The starting design was an 81-residue minibinder of three helices, set against a NUDIX hydrolase from a Candidatus Woesearchaeota archaeon. All structures and binding effects described here were computed, not measured, and may be mistaken.

Target sequence: MENNKFGLGVIVCIFNRDFSKIFLLKRNKAKRDLNKADWGNPGGRVEWGEKLAEACVREVKEESGIDLDPKQLKLLNIKEITENPIAPTVHFLQFIYVAKIDPIEKIILNEESEEYGWFNLKELPDKTLDPKEDLIKLSIVAKKKFSEDEN

Starting binder: STSDAIRAFDFYYGDDDEEADDPDEIIELIIEFAKNAIDLLEDIIENLGGDPEKIKKKIEALKMLLRIIKRLAKKLREKLQ

Predicted starting complex, target first:
Amino acid sequence: MENNKFGLGVIVCIFNRDFSKIFLLKRNKAKRDLNKADWGNPGGRVEWGEKLAEACVREVKEESGIDLDPKQLKLLNIKEITENPIAPTVHFLQFIYVAKIDPIEKIILNEESEEYGWFNLKELPDKTLDPKEDLIKLSIVAKKKFSEDEN
Amino acid sequence: STSDAIRAFDFYYGDDDEEADDPDEIIELIIEFAKNAIDLLEDIIENLGGDPEKIKKKIEALKMLLRIIKRLAKKLREKLQ
Repeated sequence: MENNKFGLGVIVCIFNRDFSKIFLLKRNKAKRDLNKADWGNPGGRVEWGEKLAEACVREVKEESGIDLDPKQLKLLNIKEITENPIAPTVHFLQFIYVAKIDPIEKIILNEESEEYGWFNLKELPDKTLDPKEDLIKLSIVAKKKFSEDEN
Repeated sequence: STSDAIRAFDFYYGDDDEEADDPDEIIELIIEFAKNAIDLLEDIIENLGGDPEKIKKKIEALKMLLRIIKRLAKKLREKLQ
């Protein structure tokens, strides 16, 4: 019998305060060898019993050492992945969060990443996991989201 | 999209090819991913007359599954030494 499963994940898109730069992590060699993409946003699986904002804070802390305040996170979008040929038994919900912070100097990478960067959206690195135009669009939508909350 | 599929796989399975230590767990993952690869290959064969770009994307996904299986098989061999 097939063992169909649900999964939940968070992606945390971290910008500087004027949304001109995005924080990206360079994936380790094992992950790059699988799909040939180098740079991506922090993120990971939501653990059993964990709230979405808790997962965001934990994953960002584990992968970068950045301490996010859960109140600084905003949910931007939810993606459903139901027809995935490399994971056909998994119904996955992916929660897209955004945050804005001042870039910090003390980044401490874990084993999943070998490099990090604060990249100007006009000068994004080659081989991003998401298309460059999608990252630029994301910054515009995120900036609008934060602007709405200030009013 | 391709990025969504890859990310969902990575998030759900985690670093299974890096974290699995028990030979039985490694074998179970190999079997699961091999079944997925066979199902995908059968789908490709059934749709050979279709859109070449869709077929190309499916072939790339098949290659990814095979690379993962190969890595797991190497890890299993190392654990059995």

Helix 1 lay across the target's strands, where binder A8, F11 and Y12 met target F92. Binder D4 and R7 formed salt bridges with target K79 and D130, respectively. All three helices touched the target loop from N84 to P88, and helix 3 also covered target L34. Each new design was made from the template, the best design up to that point.

## Design 1: positions 39 and 74

The mutations were D to K at position 39, in helix 2, and K to E at position 74, in helix 3. Neither original residue had a steady target contact. The design ranked about the same, and the template stayed. Binder K39 formed a salt bridge with target E2, perhaps too exposed to water to matter.

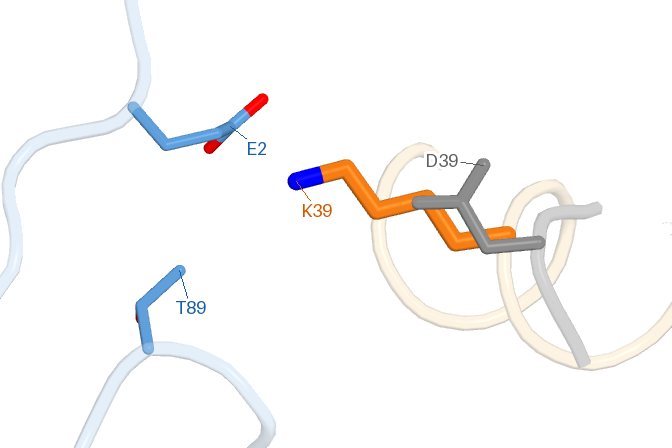
D to K at position 39 near target E2 and T89, with the old side chain gray, the new one orange and target residues blue. In every panel, a dashed line is a polar contact in that particular model; the description keeps to bonds found in a majority of the models.

## Design 2: positions 36 and 64

N to T at position 36 came with M to F at position 64. Binder N36 had touched target P88, and M64 had lain against target L34 and I86. The modelled interaction got stronger, making this the template. Binder T36 added target I86, while F64 kept methionine's partners and reached target N35. Fuller coverage of hydrophobic surface probably helped, though neither mutation was tested alone.

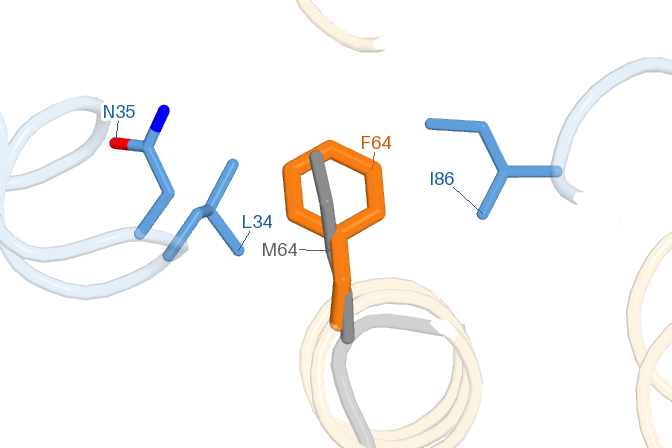
M to F at position 64, with target L34, N35 and I86.

## Design 3: positions 36 and 67

Binder T36 rested on target I86 and P88, while R67 touched target L34 and hydrogen-bonded to its backbone. With T to V at position 36 and R to L at position 67, the design ranked far worse. Both replacements kept their packing partners, but leucine's side chain could not supply the hydrogen bond, a plausible source of the loss.

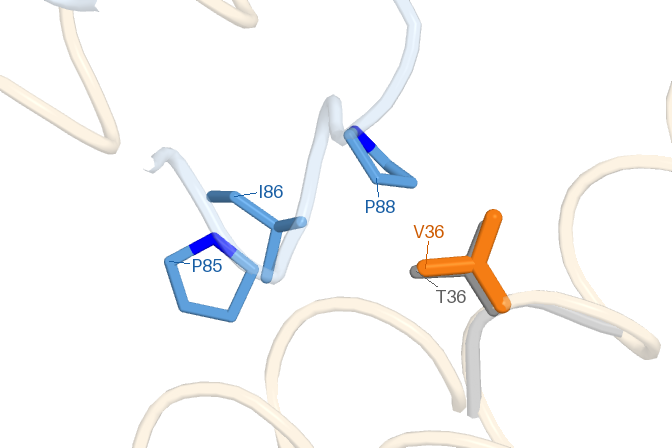
T to V at position 36, with target P85, I86 and P88.

## Design 4: positions 7 and 61

R to Y at position 7 was paired with A to V at position 61. Binder R7 had lain against target I11 and Q94 and paired with D130; binder A61 only grazed target I86. The pair was predicted to destabilize the complex greatly, and no reliable pose emerged. Trading a flexible, charged side chain for a rigid, neutral ring may have been responsible.

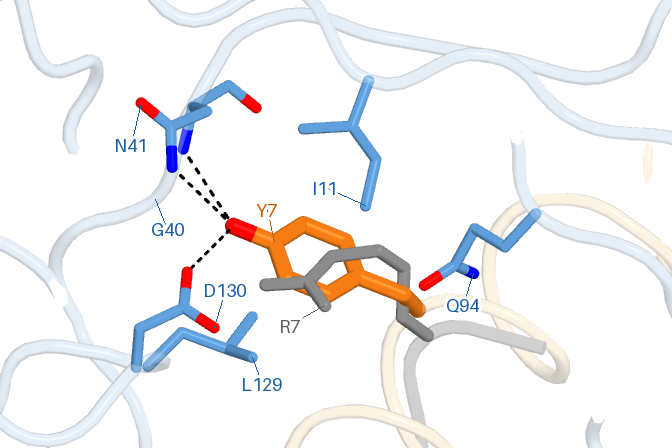
R to Y at position 7, with target I11, Q94, L129 and D130.

## Design 5: positions 61 and 65

Helix 3 received A to I at position 61 and L to P at position 65. Both old residues met target I86, the alanine only faintly. The modelled interaction became much weaker. Binder I61 reached target P85, but P65 scarcely touched target I86. Proline lacks the backbone hydrogen that a helix needs, so it probably disturbed helix 3 as well.

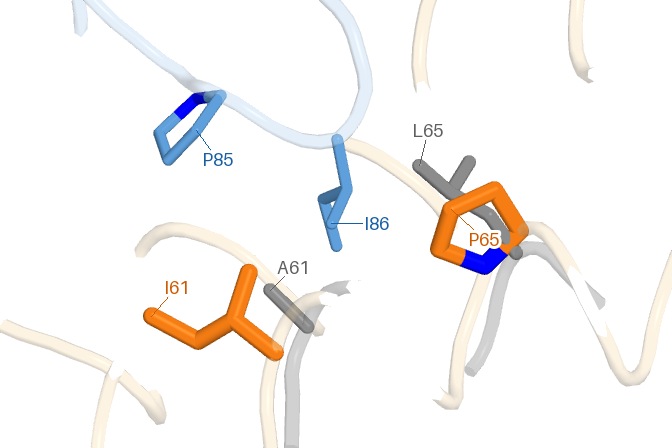
A to I at position 61 and L to P at position 65, with target P85 and I86.

## Design 6: positions 5 and 10

In helix 1, A to Y at position 5 accompanied D to M at position 10. Binder A5 had a backbone hydrogen bond with target N84, and D10 had no steady partner in the template. This design ranked better and was carried forward. Binder Y5 kept the bond and spread over target I81, N84, P85 and I86, while M10 brushed target L34. The ring's broad packing was a likely contributor, but removing the aspartate's charge could also have mattered.

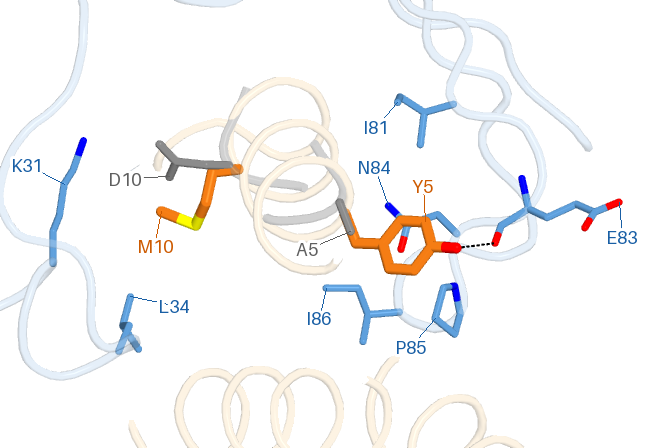
A to Y at position 5 and D to M at position 10, with target L34, I81, N84, P85 and I86.

## Design 7: positions 9 and 14

Binder F9 sat on target I86, and G14 lightly touched target R45. Mutating F to T at position 9 and G to D at position 14 gave a design that ranked far worse. Its placement was too uncertain for contacts to explain why, though threonine would offer much less hydrophobic surface than phenylalanine.

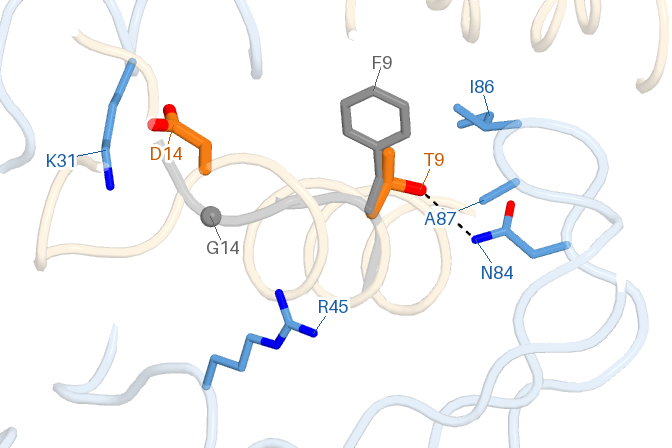
F to T at position 9 and G to D at position 14, with target K31, R45 and I86.

## Design 8: positions 9 and 68

F to Y at position 9 and I to V at position 68 altered residues lying against target I86 and L34, respectively. Together they were predicted to destabilize the complex severely. Both contacts survived, leaving the drop unexplained. A poorly accommodated hydroxyl or looser packing by the shorter valine were possibilities.

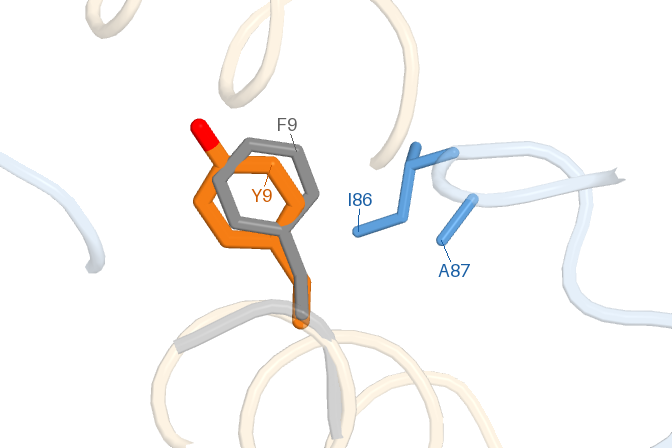
F to Y at position 9, with target I86 and A87.

## Design 9: positions 36 and 67

T to I at position 36 changed a neighbor of target I86 and P88, and R to K at position 67 replaced the donor to target L34's backbone. The ranking hardly moved, so the template was retained. Packing at both positions persisted, and binder K67 bonded to target D33's backbone. Lysine apparently could stand in for arginine, and the threonine hydroxyl seemed dispensable.

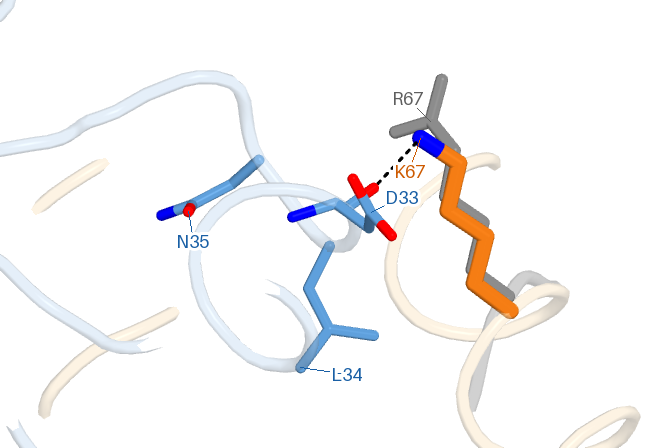
R to K at position 67, with target D33, L34 and N35.

## Design 10: positions 65 and 71

This design combined L to F at position 65 with R to S at position 71. Binder L65 had contacted target I86; R71 had touched target L34 and hydrogen-bonded to target A30's backbone. The modelled interaction weakened sharply, with no dependable pose. Phenylalanine may have crowded the interface, or serine may have been too short to replace arginine.

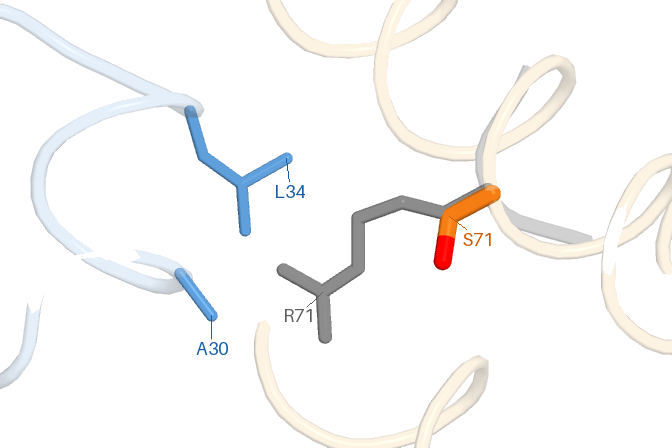
R to S at position 71, laid onto the template's pose, with target A30 and L34.

## Design 11: positions 8 and 61

Binder A8 was tucked against target I81 and F92, while A61 just reached target I86. After A to L at position 8 and A to S at position 61, the design ranked far worse and could not be placed with confidence. One reading was that leucine overfilled the space between helix 1 and the target's strands.

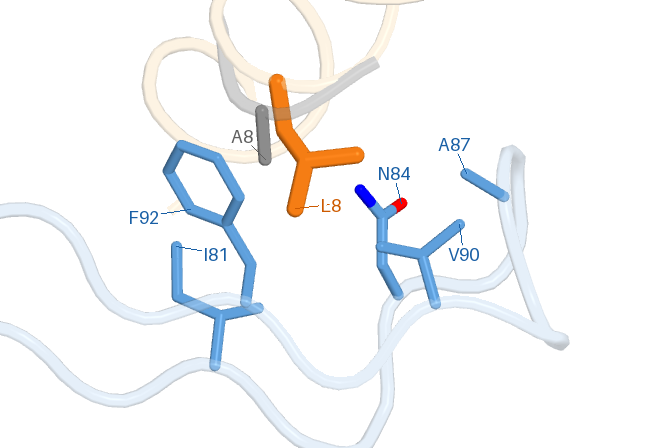
A to L at position 8, with target I81, V90 and F92.

## Design 12: positions 11 and 67

F to H at position 11 joined R to K at position 67. Binder F11 had nestled among target I11, G43, G44 and F92, and R67 had bonded to target L34's backbone. The modelled interaction was essentially unchanged, and neither mutation was kept. Binder H11 lost target I11 and G43 but gained hydrogen bonds with target Q94 and R45, the latter through backbone. Binder K67 again bonded to target D33. The new polar contacts may have offset lost packing.

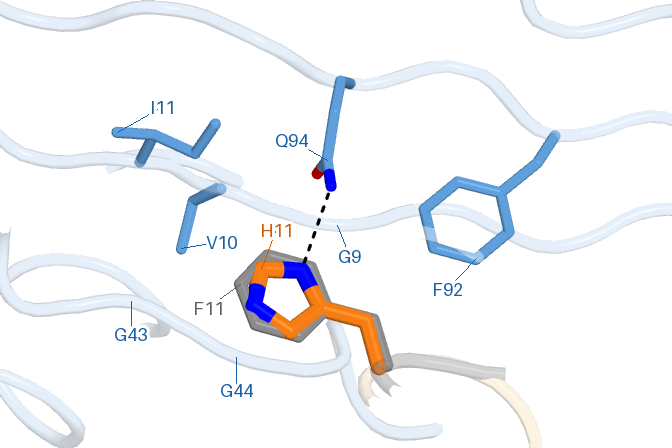
F to H at position 11, with target I11, G43, G44, F92 and Q94.

## Design 13: positions 18 and 61

The mutations were E to K at position 18, which had no steady contact, and A to L at position 61, which skimmed target I86. They were predicted to stabilize the complex, and the design became the template. Binder K18 formed a salt bridge with target E111, and L61 covered target P85 and I86. Both were plausible gains: a positive charge facing an acidic loop, and a longer nonpolar side chain closing a gap.

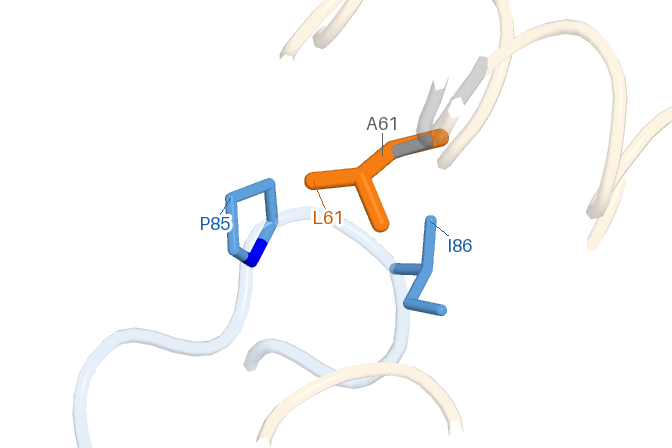
A to L at position 61, with target P85 and I86.

## Design 14: positions 7 and 9

R to N at position 7 replaced the partner of target I11, Q94 and D130, while F to M at position 9 replaced a ring on target I86. The result ranked far worse. Binder M9 still met target I86. Binder N7 touched target L129 and hydrogen-bonded to D130, but lost the salt bridge and strand contacts, suggesting that arginine's reach and charge mattered.

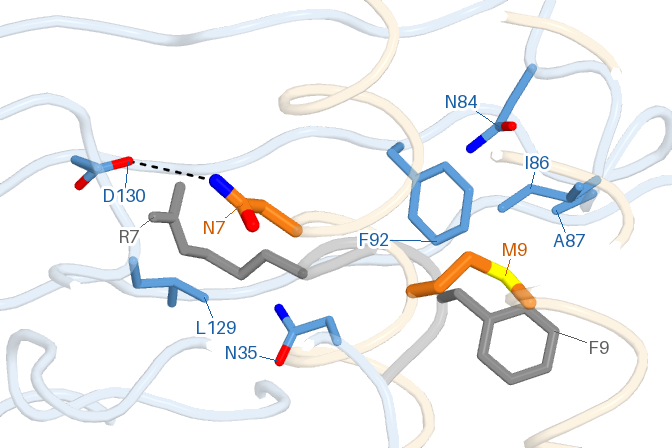
R to N at position 7 and F to M at position 9, with target I86, L129 and D130.

## Design 15: positions 61 and 67

Binder L61 lay over target P85 and I86, and R67 engaged target L34. With L to E at position 61 and R to E at position 67, the modelled interaction got weaker. Binder E61 hardly reached the loop, and E67 lost the backbone hydrogen bond while sitting near target D33. Poorer packing and charge repulsion were both likely costs.

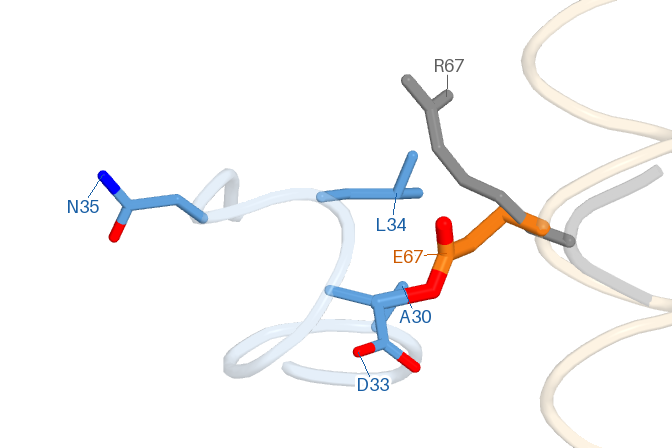
R to E at position 67, with target A30, D33, L34 and N35.

## Design 16: positions 36 and 67

T to S at position 36 trimmed the residue on target I86 and P88, alongside R to K at position 67, next to target L34. The design ranked level with the template and did not replace it. Binder S36 retained only target P88, while K67 bonded to the backbones of target D33 and L34. Position 36 appeared fairly tolerant.

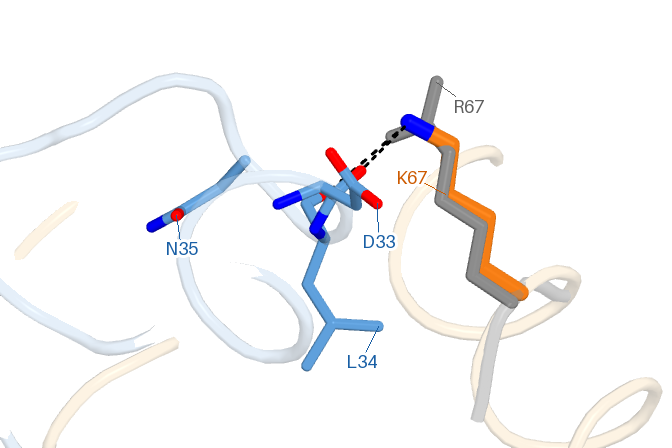
R to K at position 67, with target D33, L34 and N35.

## The final design and the target's preferences

Design 13 was the overall best, ranking far better than the start, with a confidently predicted interface. Its new residues were Y5, M10, K18, T36, L61 and F64.

Final binder: STSDYIRAFMFYYGDDDKEADDPDEIIELIIEFAKTAIDLLEDIIENLGGDPEKIKKKIELLKFLLRIIKRLAKKLREKLQ

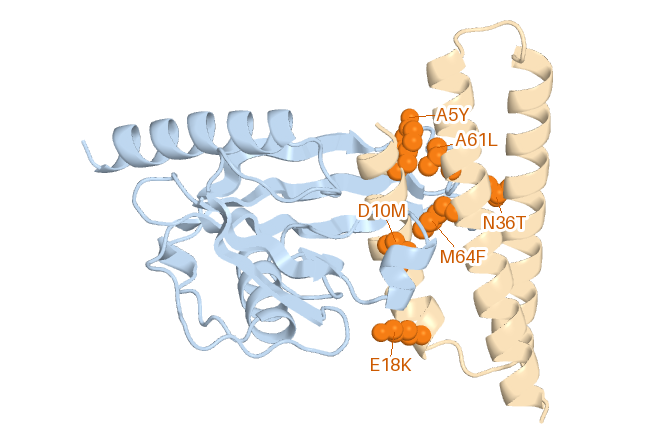
The final complex, with the target pale blue, the binder pale orange and side chains that differ from the start as orange spheres.

Because mutations came in pairs, preferences at single positions remained inferences. On binder helix 1, the predictions favored a long, positive R7 facing target D130, a small A8 against the strands, and aromatic Y5 and F9 along the target's N84 to P88 loop. Position 11 accepted F or H, and K18 complemented target E111.

On helix 3, they favored hydrophobic L61, F64, L65 and I68 over target P85, I86 and L34, with R71 retained and R or K at position 67 donating to the target backbone. Designs ranked worse when they carried proline in helix 3, acidic residues at positions 61 and 67, leucine at position 8 or 67, or any tested replacement of binder R7 or F9.